Substitutions in a nanobody directed at a NifU family Fe-S cluster assembly protein

The target is the SUF system NifU family Fe-S cluster assembly protein from the Parcubacteria group.

Target sequence: MSLYQDLILDHYRNPRNQGTLKNATHSADAANLSCGDKLHIDIIVKNDIIEEVKFSGSGCAISQSSASLLTEHIRKHTVKQALSLEPKDILDLILVTLSPARLKCGLLSLETVKKALNQEK

Starting nanobody, numbered sequentially rather than by an antibody scheme: ELQLVESGGGLVQAGGSLTVSCAASGRISSIAMMGWSRQAPGKERELVAVILKDGRTTYADTVKGRFTISRDNAKNTLYLQMNSLKPEDTAMYYCAARKSSRTGETYWGQGTQVTVSG

This is the structural model for those sequences.
Amino acid sequence: MSLYQDLILDHYRNPRNQGTLKNATHSADAANLSCGDKLHIDIIVKNDIIEEVKFSGSGCAISQSSASLLTEHIRKHTVKQALSLEPKDILDLILVTLSPARLKCGLLSLETVKKALNQEK
Amino acid sequence: ELQLVESGGGLVQAGGSLTVSCAASGRISSIAMMGWSRQAPGKERELVAVILKDGRTTYADTVKGRFTISRDNAKNTLYLQMNSLKPEDTAMYYCAARKSSRTGETYWGQGTQVTVSG
């Protein structure tokens, strides 16, 4: 048993920032077609700061908990800081060694956030 | 190899406060994740709070607003301040650390008992 398993289970069972934002300034969808994971992210950006972020969708525990952790992490950061995140940064956030198949599950959240921030509404 | 030793547990009345501490045998300033989990008799271990290297925290919903995790890098010590304690908080509290190592191993303390009567 590990601390990261406790963290992943907590964020999976009790997701932070789950939902949608009606007045989002940025939004995107992404999917992991090989396992059927789907993620939607809404973001409100004001003065280059991520003021609010919400995620919704369906997927495995890794993809959902990663979205919960990432949205909690980027809230109140700048758009530039969020766009500078790399796959390594997300893997360090969840602190788990993922199989190649599960790696896509862990990175779907970052893909969706970056897609949203590069798409103004 | 990192060793973690908890202290400060005890018996406290409902509504009271208690601080538990976790002394590390080495430098904690570079540790990617430290935190507290707890286990009550007959229940699964559950997350209480986590603090990341950059200072960001996450709390279980059941303790949010009542508990505060912090660390003192100079003393290599992790803290959990527990306020407004409830009988449901009665558990063995475990300190944990996960270094950003190739193995990704978690180091656990032996635990400290917190008992809330009330």

All structures and effects described here are computational predictions, and none has been confirmed by experiment.

Here Val50Trp, in CDR2 of the binder, is examined. Predicted binding is greatly diminished relative to the starting design, which serves as the parent until a mutant improves on it. Val50 rests against Leu3 in the target's N-terminal helix, whereas the mutant cannot be placed reliably on the target. The indole ring is probably too large for the space that valine fills.

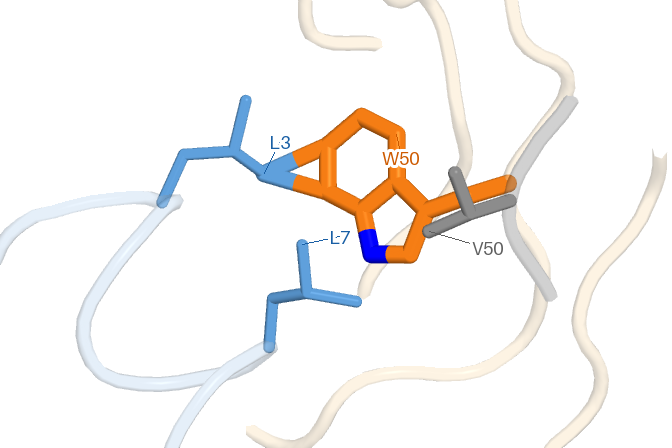
Val50Trp is shown with the old side chain in gray, the new one in orange, and target residues Leu3 and Leu7 in blue. In every panel, a dashed line is a polar contact in that particular model; only those that persist from model to model count as bonds in the text.

Against the target, the Ala96Trp form is predicted to perform far worse than the parent. Ala96, at the base of CDR3, also touches target Leu3, and no dependable complex emerges with tryptophan there. If a methyl group already reaches the leucine, a large ring would likely push it away.

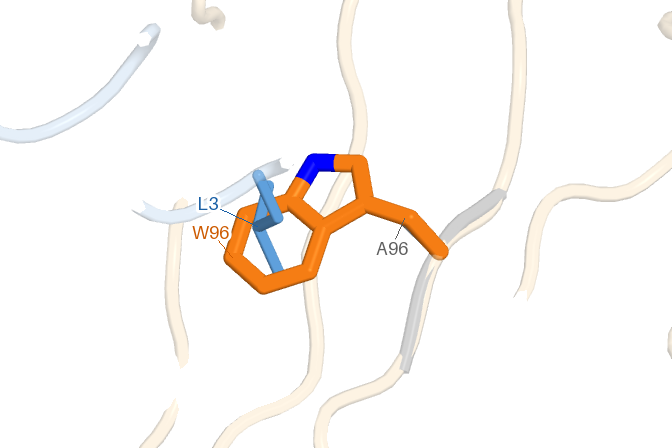
Ala96Trp, superimposed on the parent's pose, is shown with target Leu3.

With Met33Arg in place, the modelled binder falls far short of the parent. Met33 in CDR1 lies against target Leu3, Leu7 and Leu95, while the mutant's binding mode is uncertain. Burying a charged group among these leucines would be expected to cost hydration without supplying a polar partner.

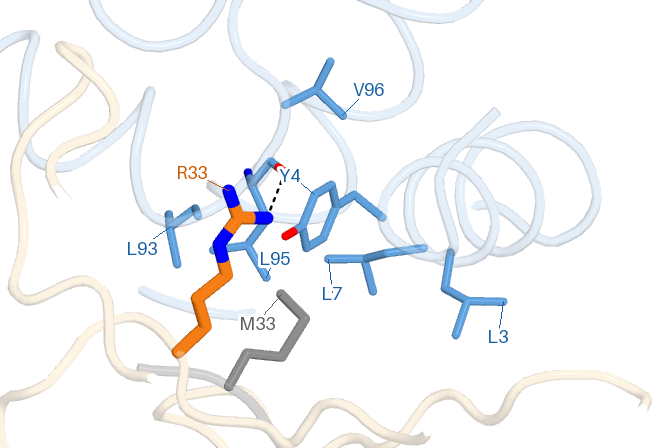
Met33Arg is shown with target Leu3, Tyr4, Leu7, Leu93, Leu95 and Val96.

Met33Phe is examined at the same position, and predicted binding is sharply diminished by it. The methionine's contacts with the target leucines give way to a poorly defined complex. Hydrophobicity alone thus seems insufficient, perhaps because a rigid ring cannot follow the path of a flexible chain.

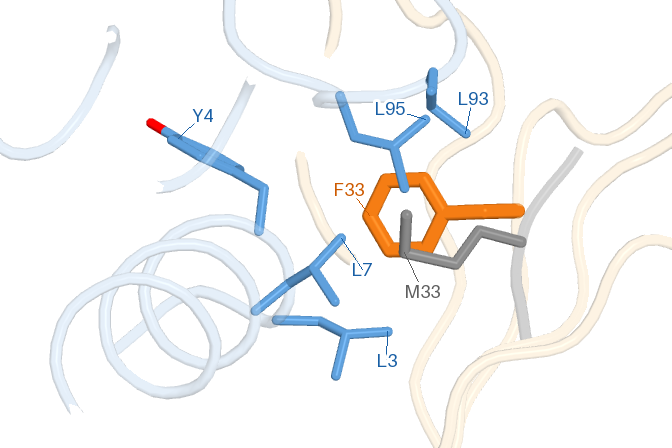
Met33Phe is shown with target Leu3, Tyr4, Leu7, Leu93 and Leu95.

The Ala96Leu form performs far worse than the parent in the prediction. Where alanine meets target Leu3, leucine yields no trustworthy arrangement. Together with the tryptophan mutant, this suggests that binder position 96 has little room for anything larger than alanine.

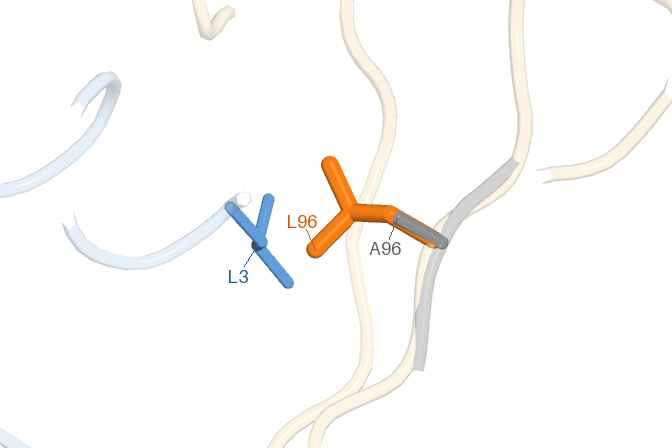
Ala96Leu, overlaid on the parent's pose, is shown beside target Leu3.

With Val50Met in place, the binder is expected to underperform the parent by a wide margin. Met50 keeps the contact with target Leu3 and also reaches Leu7. Elsewhere, however, binder Thr58 loses its hydrogen bonds to target His11 and Glu72, and binder Ala32 leaves target Leu95. The longer chain may gain its local packing by displacing the rest of the interface.

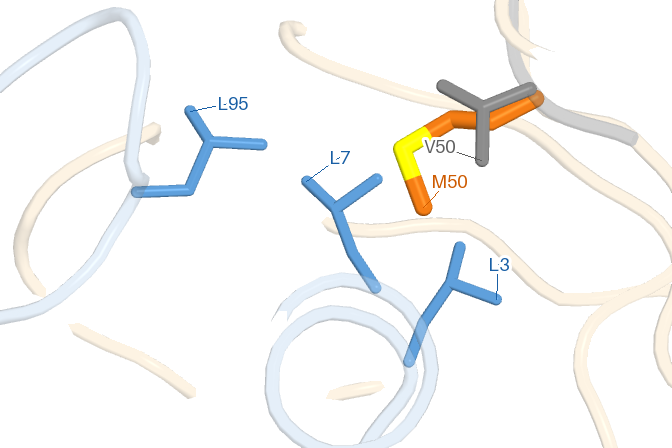
Val50Met is shown with target Leu3, Leu7 and Leu95.

Here Met33Ile is examined. Computed binding is greatly diminished. The model no longer settles on a complex, so nothing can be seen to replace methionine's packing against target Leu3, Leu7 and Leu95. Isoleucine is nonpolar and similar in size, which points to methionine's unbranched shape as the likely requirement.

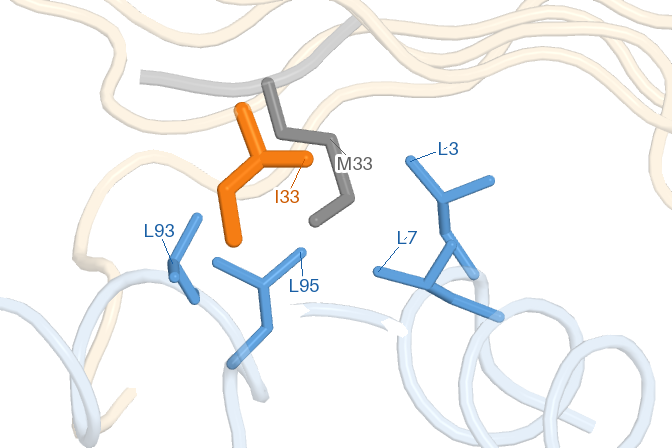
Met33Ile is shown with target Leu3, Leu7, Leu93 and Leu95.

Against the target, the Val50Asn form is predicted to fare much worse than the parent. Valine's contact with target Leu3 has no reliable counterpart, since the mutant's placement is uncertain. Asparagine is close to valine in size but polar, so this position appears to need a side chain that is both compact and hydrophobic.

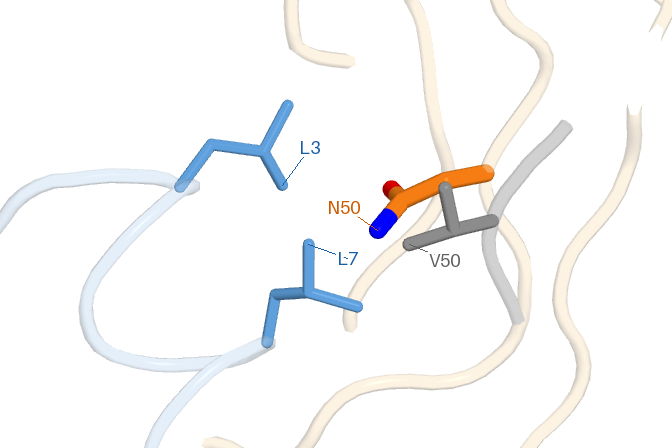
Val50Asn is shown with target Leu3 and Leu7.

With Arg56Ile in CDR2, the modelled binder underperforms the parent. Arg56 lies against target His73 and His77, hydrogen bonding to the His73 backbone and to His77, whereas isoleucine retains only the packing on His73. Binder Ser101 gains packing and a hydrogen bond at target Asp92, but binder Ala32 and Met33 lose touch with target Leu95, and binder Arg98 loses its hydrogen bond to that residue's backbone. These losses apparently outweigh the gain.

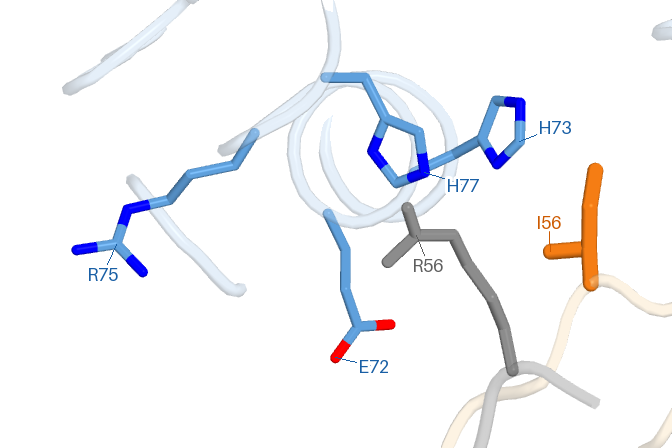
Arg56Ile is shown with target Glu72, His73, Arg75 and His77.

Ala32Arg, in CDR1, is examined next. Predicted binding is enhanced by it. Alanine touches target Leu95 in a loop, while arginine instead lies along target Asp92 in the adjoining helix and forms a salt bridge with it. Pairing with an acidic residue beside the leucine patch plausibly offers more than a small nonpolar contact. This mutant becomes the parent.

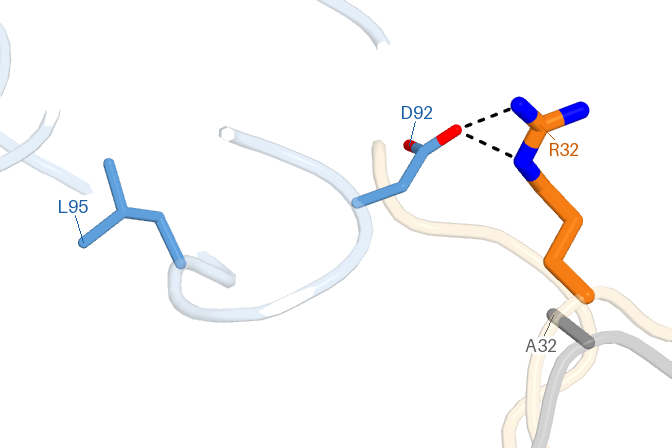
Ala32Arg is shown with target Asp92 and Leu95.

The Gly104Tyr form is predicted to perform on a par with the new parent. Gly104 in CDR3 has no persistent contact with the target, and tyrosine adds packing against target Tyr4, Leu95 and Val96. The contacts do not explain why this brings no benefit, and the substitution is not kept.

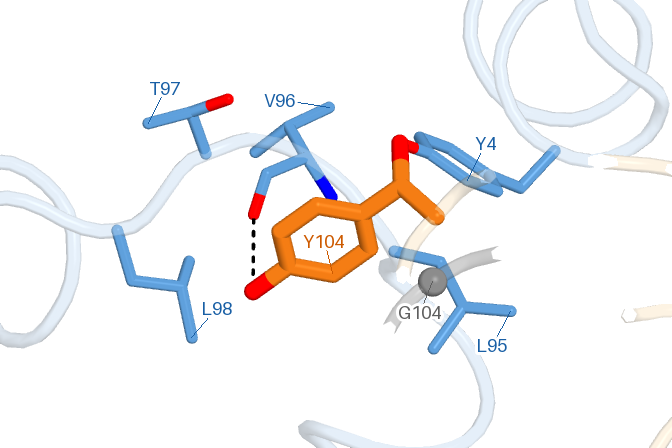
Gly104Tyr is shown with target Tyr4, Leu95, Val96, Thr97 and Leu98.

With Arg56Asn in place, the binder appears to match the parent in computed binding. In this parent, Arg56 only packs against target His73. Asparagine preserves that contact and adds a hydrogen bond to the same histidine, which suggests that a positive charge is dispensable here. The parent is unchanged.

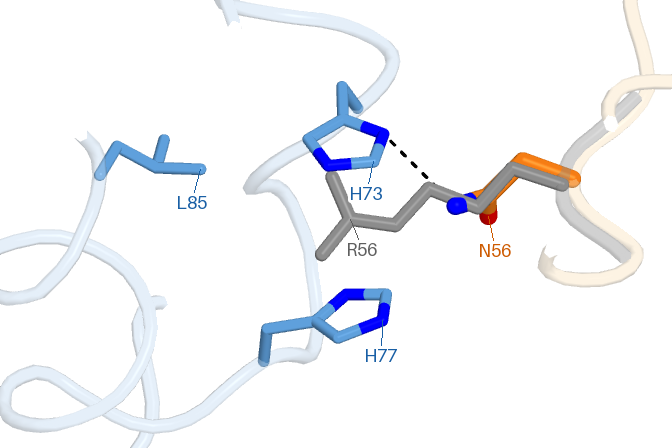
Arg56Asn is shown with target His73, His77 and Leu85.

Here Arg56Phe is examined, and it enhances predicted binding. Phenylalanine extends the packing from target His73 to Glu72 and Leu93, and binder Asp54 gains a hydrogen bond to His73. A broad, flat ring may cover this helical surface better than isoleucine or asparagine, although isoleucine is tested only in the starting background. The parent now carries Ala32Arg/Arg56Phe.

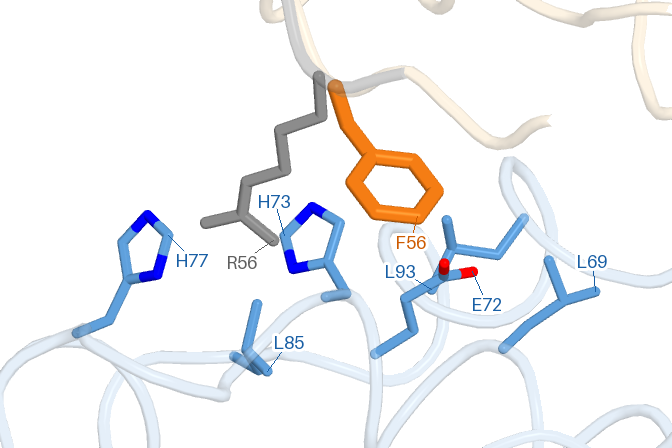
Arg56Phe is shown with target Leu69, Glu72, His73, His77, Leu85 and Leu93.

Against the target, the Thr58Val form is computed to perform far worse than the parent. Thr58 in CDR2 hydrogen bonds to target His11 and Glu72. Valine exchanges these bonds for packing against target Leu7 and His11, and the bond from binder Asp54 to target His73 also disappears. Because valine essentially swaps threonine's hydroxyl for a methyl group, the hydroxyl is probably an anchor for this part of the interface.

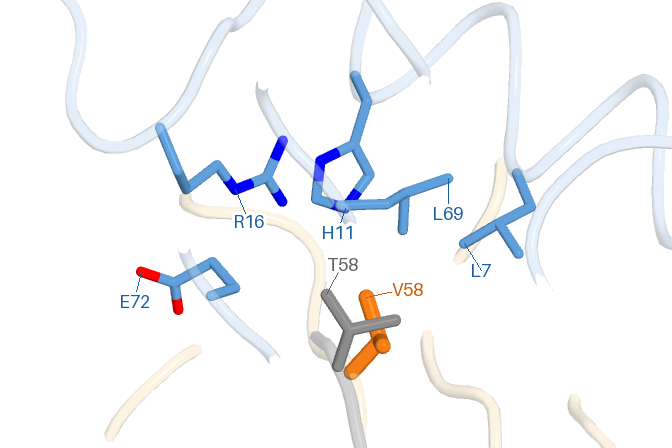
Thr58Val is shown with target Leu7, His11, Arg16, Leu69 and Glu72.

With Ser101Asp in CDR3, the binder is expected to roughly match the parent. Serine only grazes target Leu95, and aspartate makes no lasting contact. Binder Arg98 also loses its packing against target Tyr4, at no evident cost. Position 101 seems peripheral, and serine is retained.

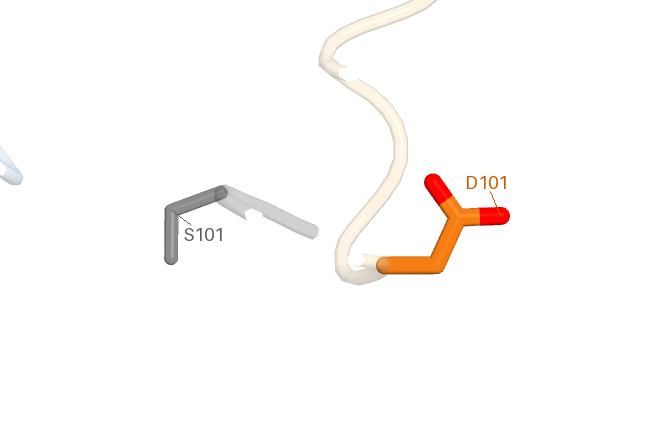
Ser101Asp is shown with the parent laid onto the mutant's pose and no target residue near enough to draw.

Here Val50Glu is examined. Predicted binding is severely diminished. In the current parent, Val50 contacts target Leu3 and Leu7, and with glutamate the model finds no convincing complex. A carboxylate is probably ill suited to burial against leucines, in keeping with the asparagine result.

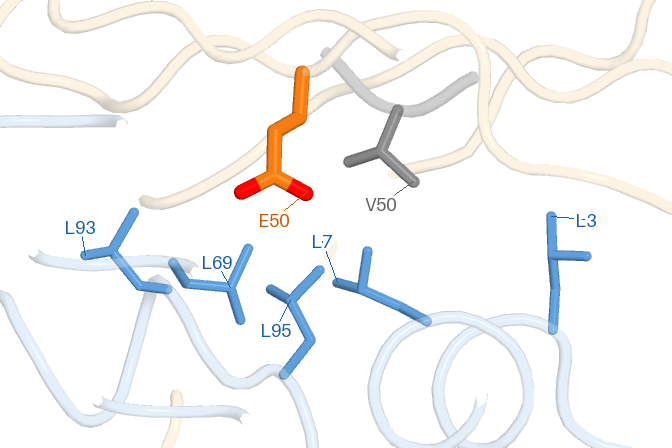
Val50Glu is shown with target Leu3, Leu7, Leu69, Leu93 and Leu95.

The Met33Arg form, now built on Ala32Arg/Arg56Phe, is again predicted to perform far worse than its parent. Met33 here sits against target Leu3 and Leu7, and arginine leaves the binding mode unresolved. The gains elsewhere apparently cannot offset a charge facing this hydrophobic patch.

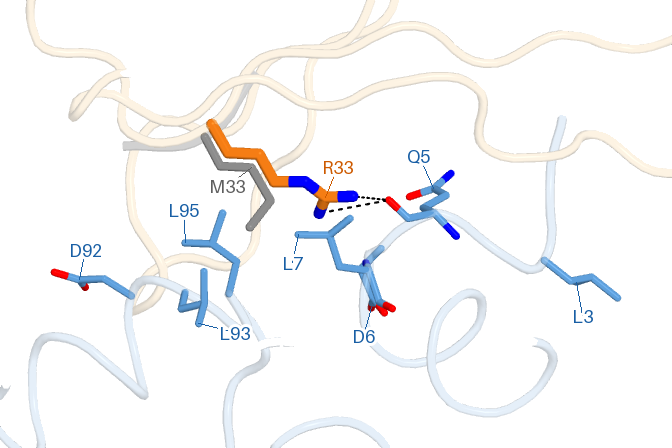
Met33Arg is shown with target Leu3, Gln5, Asp6, Leu7, Asp92, Leu93 and Leu95.

With Leu52Phe in CDR2, the binder is predicted to outbind the parent. Leucine makes only marginal contact with target Leu93, whereas phenylalanine packs against it. The larger ring probably closes a gap, and the balance is favorable even though binder Met33 loses contact with target Leu7. The substitution is kept.

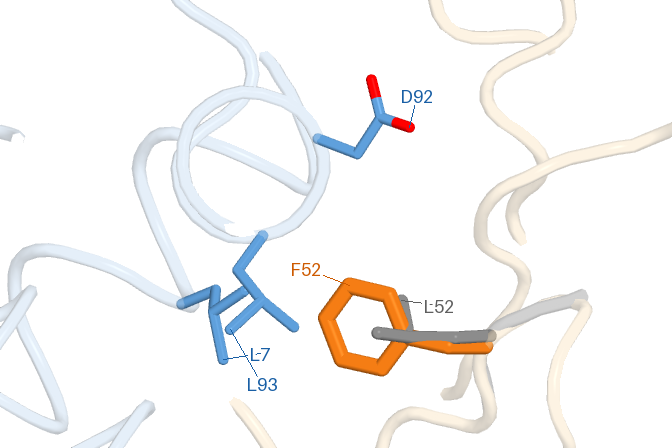
Leu52Phe is shown with target Leu7, Asp92 and Leu93.

The best design of the series is Ala32Arg/Leu52Phe/Arg56Phe. It ranks far above the starting nanobody in predicted binding, and its interface is modelled with confidence.

Final sequence: ELQLVESGGGLVQAGGSLTVSCAASGRISSIRMMGWSRQAPGKERELVAVIFKDGFTTYADTVKGRFTISRDNAKNTLYLQMNSLKPEDTAMYYCAARKSSRTGETYWGQGTQVTVSG

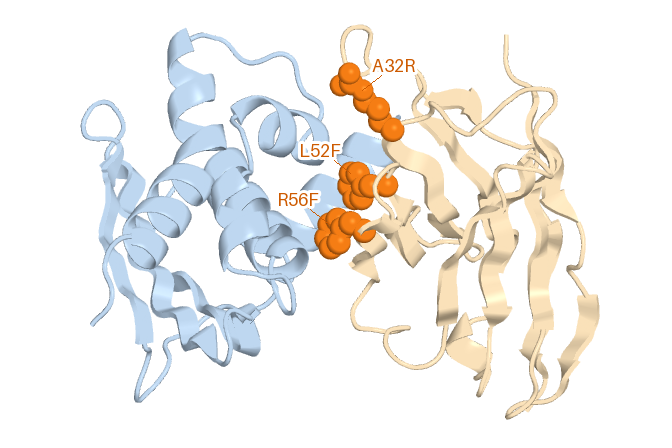
The final complex is shown with the target in pale blue, the binder in pale orange, and the side chains of Ala32Arg/Leu52Phe/Arg56Phe as orange spheres.

The predictions favor a binder that fits closely around Leu3 and Leu7 of the target's N-terminal helix, using a flexible methionine at position 33, a compact nonpolar valine at 50 and a small alanine at 96. They also favor the hydroxyl of binder Thr58, which bonds to target His11 and Glu72. Around this core, the preferred side chains are arginine at 32 to pair with target Asp92, phenylalanine at 52 against target Leu93, and phenylalanine at 56 across target Glu72, His73 and Leu93.

Other contacts in the final model are untested by substitution. Binder Ser37 and Arg45 make polar contacts with target Asp6, and binder Leu47 lies along the same helix. Binder Tyr59 and Asp61 engage target Arg16, binder Lys64 pairs with target Glu72, binder Arg98 rests on target Leu95, and binder Thr106 and Trp108 cover target Ser2 and Leu3.

Tyrosine at binder position 104 and aspartate at 101 bring no predicted advantage. The changes to avoid, according to the predictions, are added bulk at 50 or 96, a polar or charged side chain at 50, a charged, aromatic or beta-branched one at 33, isoleucine at 56, and removal of the hydroxyl at 58.